# Editing a nanobody against a periplasmic heavy metal sensor

The target is a periplasmic heavy metal sensor from Bacteroidia.

Target sequence: MKITLSTIILSLGILMSNLYAQMPGNMSPPDFNAEKAAGIFEYDIEKVIKKLKIIDDSTKSKVSESLNQHNSKMYELSILHAATFQKLEADFDRNVQIAMRNRDRYQMNGVKAEIQRIIPPIRMQVQNEEKLLNNAMADFLTEKQNKKWLRYQDGKKAN

Starting nanobody, numbered sequentially along the chain: QVQLQESGGGLVQAGGSLRLSCAASGSGLGIILRGWYRQAPGKEREFVAGISWNGRLLYADSVKGRFTISRDNDTVYLQMNSLKPEDTAVYYCAADEESKGSFLERNTYWGQGTQVTVSS

Co-folded model of the target and the binder:
Amino acid sequence: MKITLSTIILSLGILMSNLYAQMPGNMSPPDFNAEKAAGIFEYDIEKVIKKLKIIDDSTKSKVSESLNQHNSKMYELSILHAATFQKLEADFDRNVQIAMRNRDRYQMNGVKAEIQRIIPPIRMQVQNEEKLLNNAMADFLTEKQNKKWLRYQDGKKAN
Amino acid sequence: QVQLQESGGGLVQAGGSLRLSCAASGSGLGIILRGWYRQAPGKEREFVAGISWNGRLLYADSVKGRFTISRDNDTVYLQMNSLKPEDTAVYYCAADEESKGSFLERNTYWGQGTQVTVSS
């Protein structure tokens, strides 16, 4: 029967979009990364300039400055929340091990609630910084380059 | 492997000052000192002060104006003035091992901690 493929694909998709996994059976749980869950990441400035095919030196400088400011802010968020992220990841790992050992999905309820309390406010701060970045980029980039930028950015977030 | 050593903790009366130091040693990729965190008994570890990679200084609201973070090559310092009993905690420094291209691929290392006790 087709029990395994569709169920595995759906379960992985649901678990990844909800920040944690608690699948019984033969599947390994994914690691929880709190910084990724908050959307904290940095852009490779040289790669962005290359992908957008930016030739003008003035535009390269403005884009580099805007990306550097964004990356610096992302690092600041990482510094500010490092202890909290470490605790969430440790709590997740501990509860996953117990849940898998006991086959008890309710074991994860506490850490799920903790993640839902802590991560969304940080994610909102990241989204606000991304809005500032995108507004600045739209001022420097041509319409064609800006479309490439937004598609590139969406691709990074999906990961 | 990266090793972090905190020093400068101790017992001090309220209103007093202490200066913490954290030295990094080890082999491998570059070391980026993040800053200072603290953990009081029965509480979660919290951020105290840090240095962004572009040199910006960051402080928790509870210590602004009283604490100053600074860095000298491979050592990060925390000058702690006007100490209060609620500053009593084990103080930890943290550092990243820089990996190529992204701080998200970095390992974070923590020191063993140094005790600061502020008596009233």

All structures, and all judgments of whether an edit helps or harms binding, are computed rather than measured.

## Design 1: E98W and F103W

Both edits put tryptophan into the nanobody's CDR3 loop. E98 has no consistent partner, while F103 rests against target I40, E42, M74, Y75 and S78, its backbone hydrogen-bonding to E42.

Predicted affinity falls sharply, and the starting design remains the parent sequence. No reliable binding position emerges, so the new contacts are unknown and neither edit can be singled out.

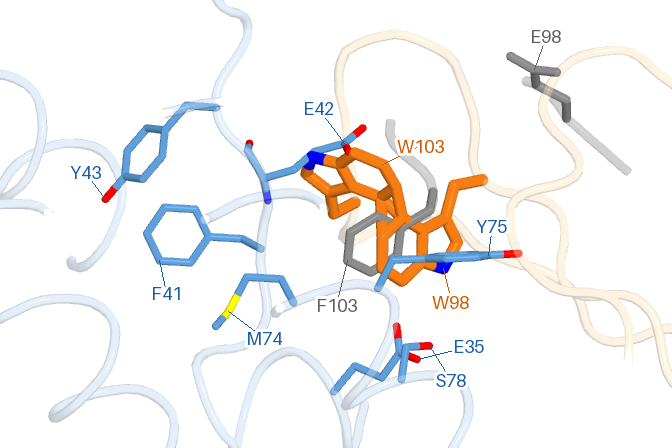
E98W and F103W overlaid on the parent's pose near target E42, M74 and Y75, with old side chains gray, new ones orange and target residues blue. Each close-up shows one of several predicted models, with close polar atoms joined by dashes; the text counts only contacts that most of the models share.

## Design 2: D96Q and G101E

In CDR3, D96 hydrogen-bonds to target Y75, and G101 grazes target E42. The first loses its charge, and the second becomes acidic.

This design is predicted to bind far worse, and its placement is uncertain. The longer, neutral glutamine may miss the bond to Y75, while the new glutamate could repel E42.

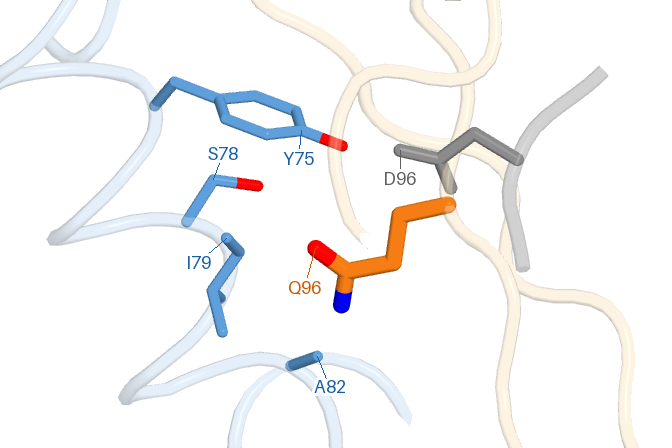
D96Q on the parent's pose, beside target Y75, S78 and I79.

## Design 3: E98W and G101E

These CDR3 edits replace E98, which lacks a steady contact, and G101, which only brushes target E42.

Predicted binding is much weaker, with no dependable model of the complex. Residues that hardly meet the target can still matter, perhaps by shaping the loop: glycine permits backbone turns that other residues resist.

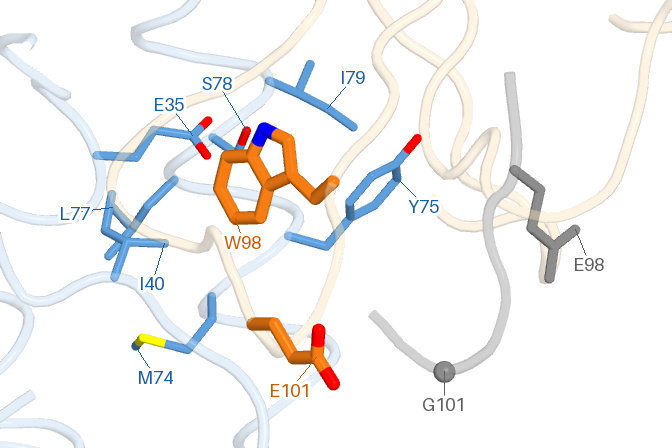
E98W and G101E superimposed on the parent's pose near target E35, M74 and S78.

## Design 4: R34H and S102Q

R34 in CDR1 hydrogen-bonds to S78 on a target helix. S102 in CDR3 lightly touches target E42.

The pair comes out far behind in the prediction and cannot be placed reliably. Histidine is shorter than arginine and mostly uncharged, so it may fail to reach S78, though the glutamine could also contribute.

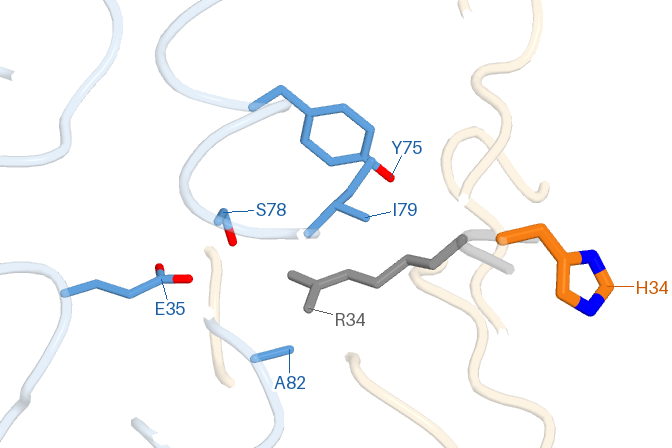
R34H laid onto the parent's pose, facing target Y75, S78 and I79.

## Design 5: R34V and I51M

Valine replaces R34, the partner of target S78. Methionine replaces I51 in CDR2, which skims target Y75 and I79.

Predicted affinity drops steeply, leaving the bound arrangement unresolved. Valine's side chain cannot form a hydrogen bond, a plausible cost at position 34. Methionine's effect cannot be separated from it.

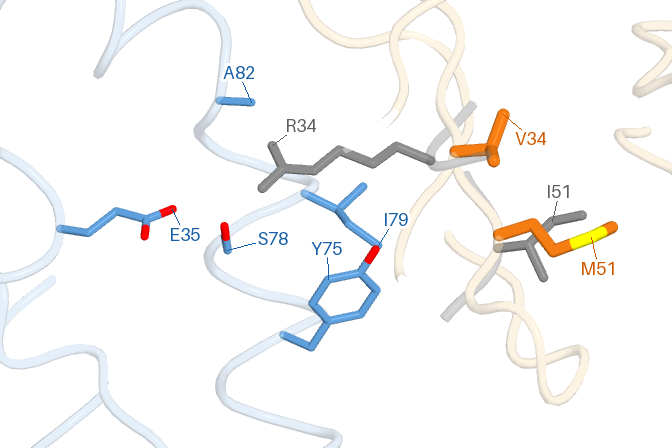
R34V and I51M on the parent's pose, with target Y75, S78 and I79.

## Design 6: W53H and D96M

W53 in CDR2 spreads its ring over target N71, S72 and Y75. D96 hydrogen-bonds to that same tyrosine from CDR3.

The design is predicted to bind much worse, and its contacts cannot be assigned. A smaller ring and a nonpolar replacement for aspartate probably loosen both loops' hold on Y75.

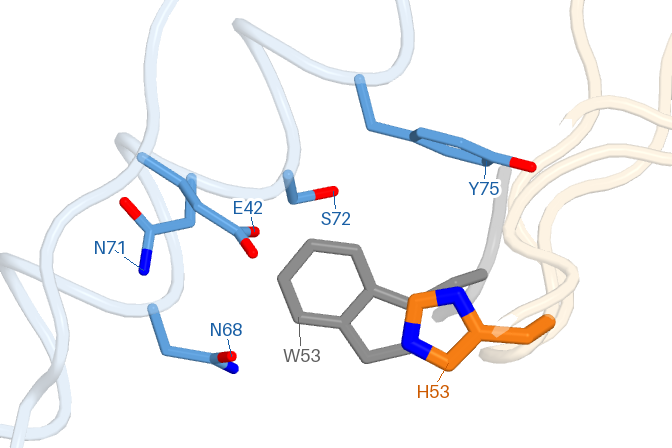
W53H overlaid on the parent's pose beside target N71, S72 and Y75.

## Design 7: S52Y and D96L

S52 in CDR2 hydrogen-bonds to target S72 and lies against E76. It becomes tyrosine, while leucine replaces D96, the partner of target Y75.

Modelled binding weakens greatly, without a trustworthy structure. The new tyrosine may crowd the helix, and leucine, although close to aspartate in shape, cannot supply its hydrogen bond.

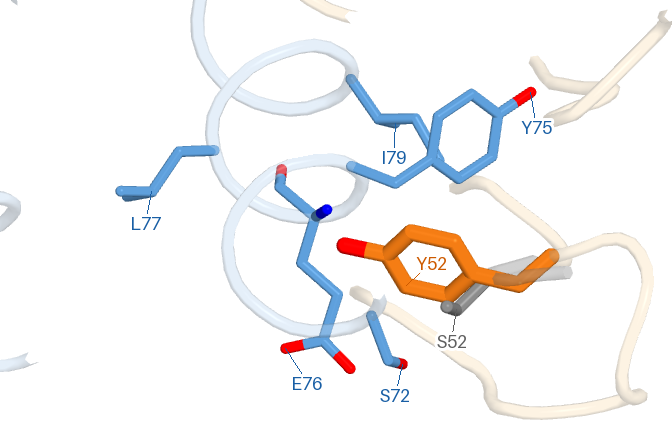
S52Y placed on the parent's pose near target S72, E76 and I79.

## Design 8: R34Y and F103L

Tyrosine takes over from R34, which bonds to target S78. Leucine replaces F103, whose ring lies among target I40, E42, M74, Y75 and S78.

The prediction puts this design far behind, with no settled orientation. A rigid tyrosine may aim its hydroxyl poorly, and leucine may cover less of the target than an aromatic ring.

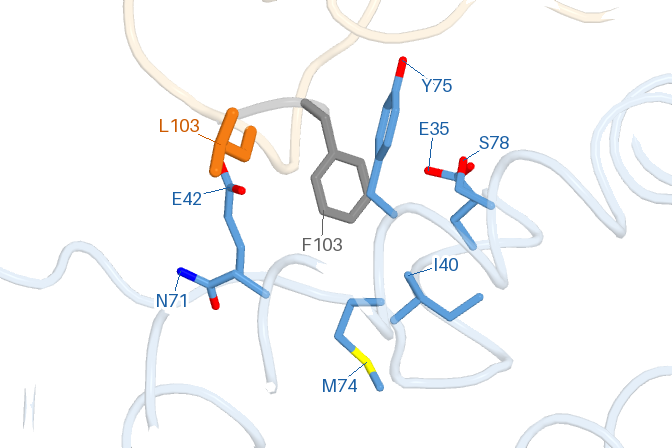
F103L on the parent's pose, among target I40, E42, M74 and Y75.

## Design 9: G50W and I51Y

Neighboring CDR2 residues become large aromatics. Both G50 and I51 make glancing contact with target I79, and I51 also with Y75.

Predicted affinity falls a long way, and no credible complex results. Light contact need not mean spare room: the rings may collide with the helix or distort the nanobody. The parent sequence is still the starting one.

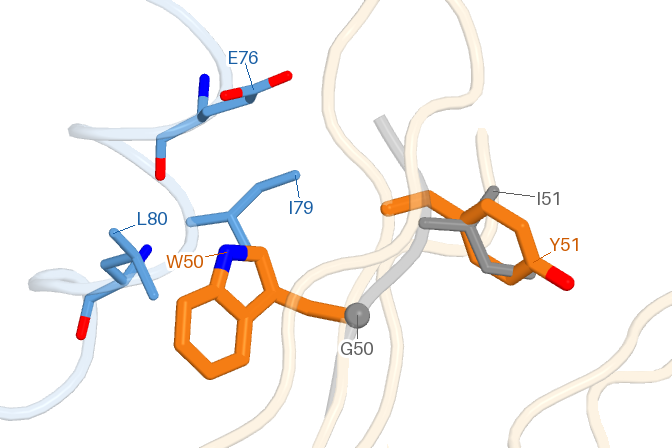
G50W and I51Y superimposed on the parent's pose by target E76, I79 and L80.

## Design 10: R34K and S102T

Lysine replaces R34, the partner of target S78, keeping the positive charge. Threonine adds a methyl group to S102, which grazes target E42.

Predicted affinity rises greatly, and both edits enter the parent sequence. K34 keeps the bond to S78 and also leans on target I79. T102 brushes target F41, E42, Y43 and D44, while nanobody S52 loses its close contact with E76. The slimmer lysine may fit the helix better, and branched threonine may steady CDR3, but their contributions are not separated.

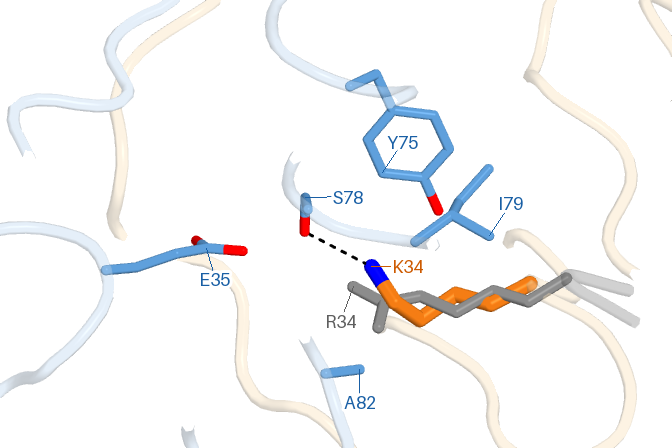
R34K beside target Y75, S78 and I79.

## Design 11: G50Y and S52T

Both edits add bulk to CDR2. In the new parent sequence, G50 skims target I79, and S52 lightly meets target S72, Y75, E76 and I79.

Predicted binding is far weaker, and the placement is unclear. As in design 9, a ring replaces G50, suggesting that this position needs to stay small, although each design carries another edit.

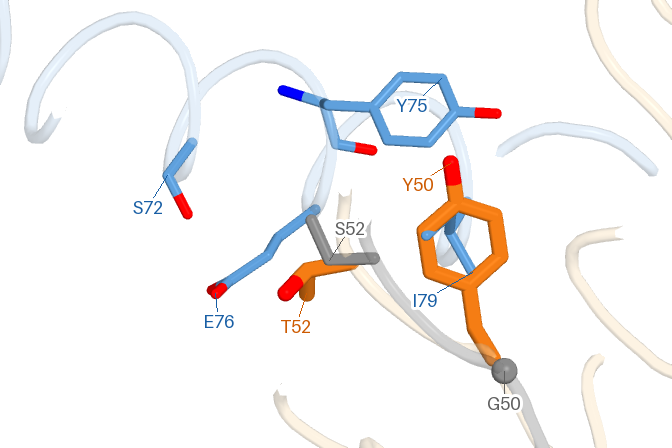
G50Y and S52T on the parent's pose, along target S72, E76 and I79.

## Design 12: R56N and R106Y

R56 in CDR2 lies against target E76 and forms a salt bridge with it. R106 in CDR3 makes a salt bridge with target E42 and rests on Y75.

The design comes out well behind in the prediction, a large loss with no reliable structure. Neutral side chains cannot keep these salt bridges, and giving up both may cost too much.

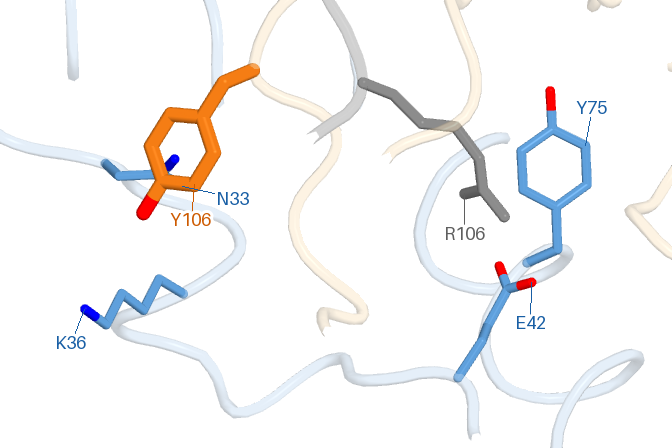
R106Y laid onto the parent's pose near target K36, E42 and Y75.

## Design 13: I51A and T102I

Alanine shortens I51, which grazes target Y75 and I79. Isoleucine replaces T102, which brushes the target stretch from F41 to D44.

Predicted affinity falls heavily, and the new contacts are undetermined. Alanine may remove internal support for CDR2, while isoleucine takes away a hydroxyl beside acidic target residues.

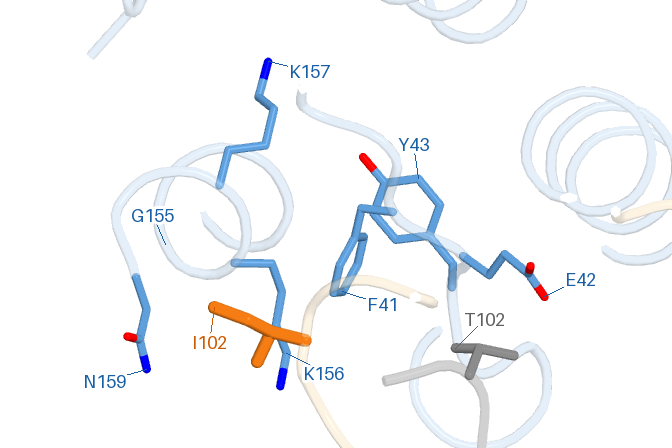
T102I overlaid on the parent's pose by target F41, E42 and Y43.

## Design 14: I32L and K34R

In CDR1, I32 sits against target Y75. K34, which bonds to target S78 and contacts I79, returns to arginine.

This design is predicted to bind worse. L32 and R34 keep those contacts. Nanobody S52 and R106 gain hydrogen bonds to target S72 and S78, respectively, while nanobody L58 loses touch with target L80. These shifts do not clearly explain the decline, and they show that added hydrogen bonds need not raise predicted affinity.

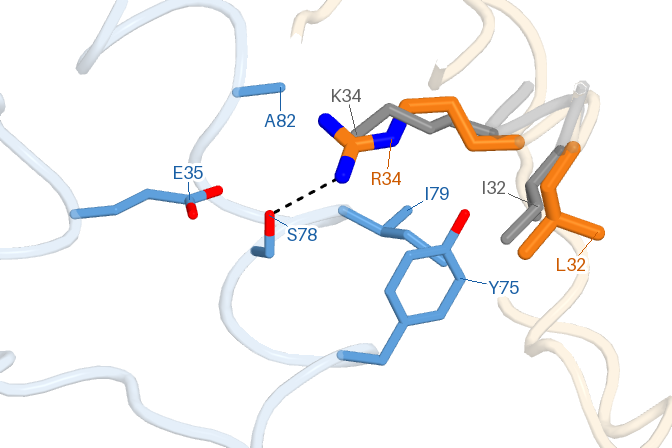
I32L and K34R with target Y75, S78 and I79.

## Design 15: K34R and R56K

Lysine and arginine trade places. K34 engages target S78 and I79, and R56 forms the salt bridge to target E76.

Predicted binding is much weaker, so the parent sequence stands. Both new residues keep their partners, but K56 sits near the positive target K73, and nanobody I32 loses contact with Y75. Repulsion and lost packing may both contribute. With design 14, this suggests a preference for lysine at 34, though not one the contacts explain, since arginine also reaches I79.

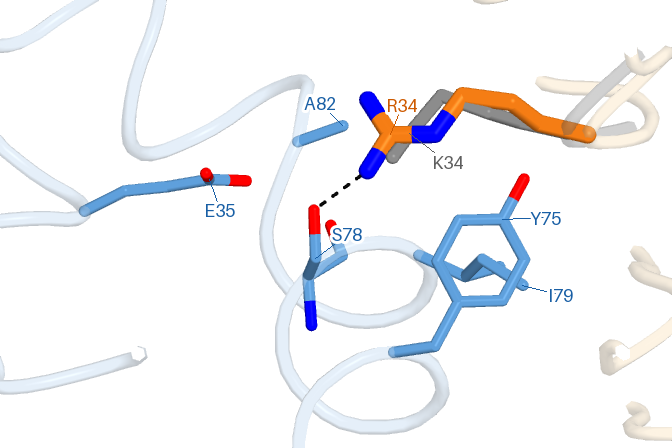
K34R facing target S78, I79 and A82.

## Design 16: K34W and T102K

Tryptophan replaces K34 at target S78 and I79. Lysine replaces T102, which lightly touches target F41 through D44.

The prediction leaves this design far behind, without a convincing complex. Lysine might seem suited to the nearby acids, but any benefit could be masked by a bulky ring fitting poorly at position 34.

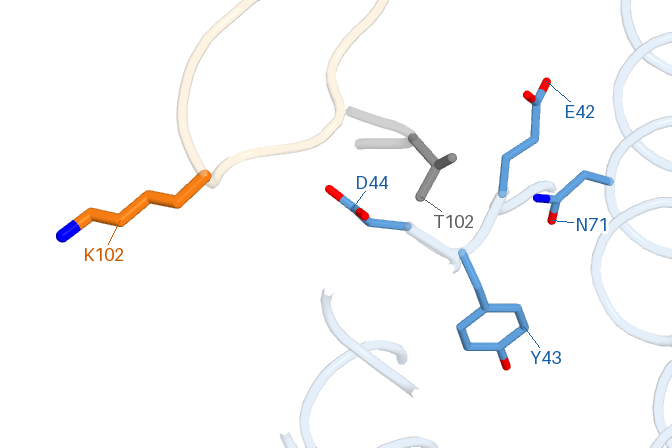
T102K on the parent's pose near target E42, Y43 and D44.

## Design 17: R56N and F103W

Asparagine replaces R56, the salt-bridge partner of target E76. Tryptophan replaces F103, which in this parent sequence lies against target F41.

Predicted affinity rises, and both edits are kept. N56 hydrogen-bonds to E76, and W103 rests against target N159. A neutral amide appears sufficient at 56, and the larger ring may help CDR3 reach the target's C-terminus, though neither edit is tested alone. Each appeared in a losing pair, in designs 12 and 1, so a pair's result need not hold for its members.

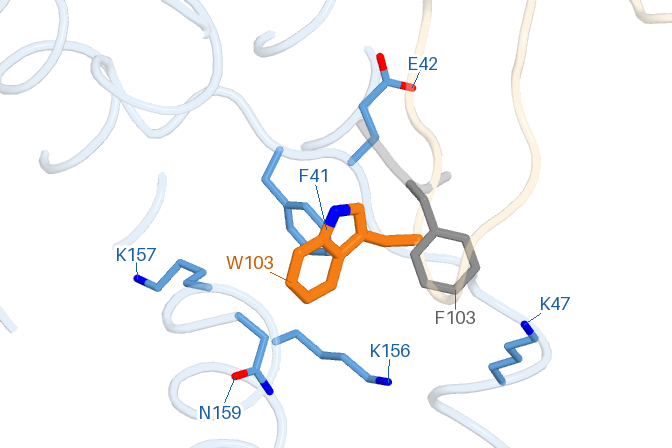
F103W among target F41, E42, K156 and N159.

## What the predictions favor

Design 17 is the best overall. It carries R34K, R56N, S102T and F103W and is predicted to bind far better than the starting nanobody.

Final sequence: QVQLQESGGGLVQAGGSLRLSCAASGSGLGIILKGWYRQAPGKEREFVAGISWNGNLLYADSVKGRFTISRDNDTVYLQMNSLKPEDTAVYYCAADEESKGTWLERNTYWGQGTQVTVSS

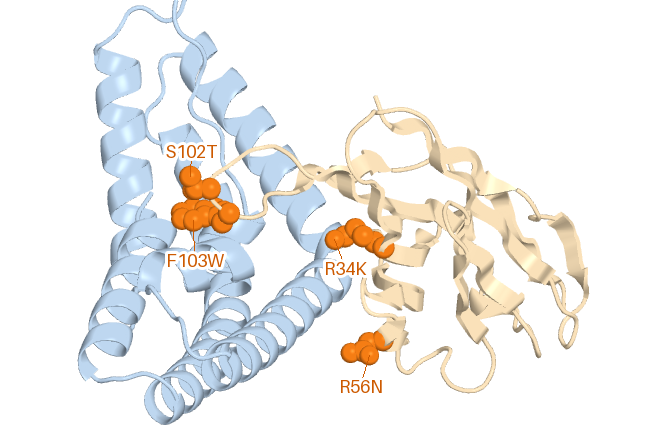
The final complex, with the target pale blue, the nanobody pale orange and side chains that differ from the start as orange spheres.

The predictions favor a binder that covers the target's helical face from N71 to K87. Target Y75 is central, surrounded by nanobody I32, W53 and R106 and hydrogen-bonded to D96. Hydrophobic F47 and L58 cover target I79 and L80. Framework Y37, R45 and W110 meet the patch formed by target A82, A83 and Q86, and E44 pairs with target K87, although these framework positions go untested.

Along the helix, the favored polar side chains are lysine at 34 for target S78, asparagine at 54 for S72, and a hydrogen-bond donor at 56 for E76. In CDR3, the favored combination is aspartate at 96, a small polar threonine at 102, an aromatic ring at 103, and arginine at 106 opposite target E42.

The predictions argue against rings at nanobody positions 34, 50 and 52, replacing D96 or I51, and introducing E98W or G101E. Because every edit comes paired with another, these cautions are inferences. Overall, they favor changes that preserve the polar partnerships without crowding the helix.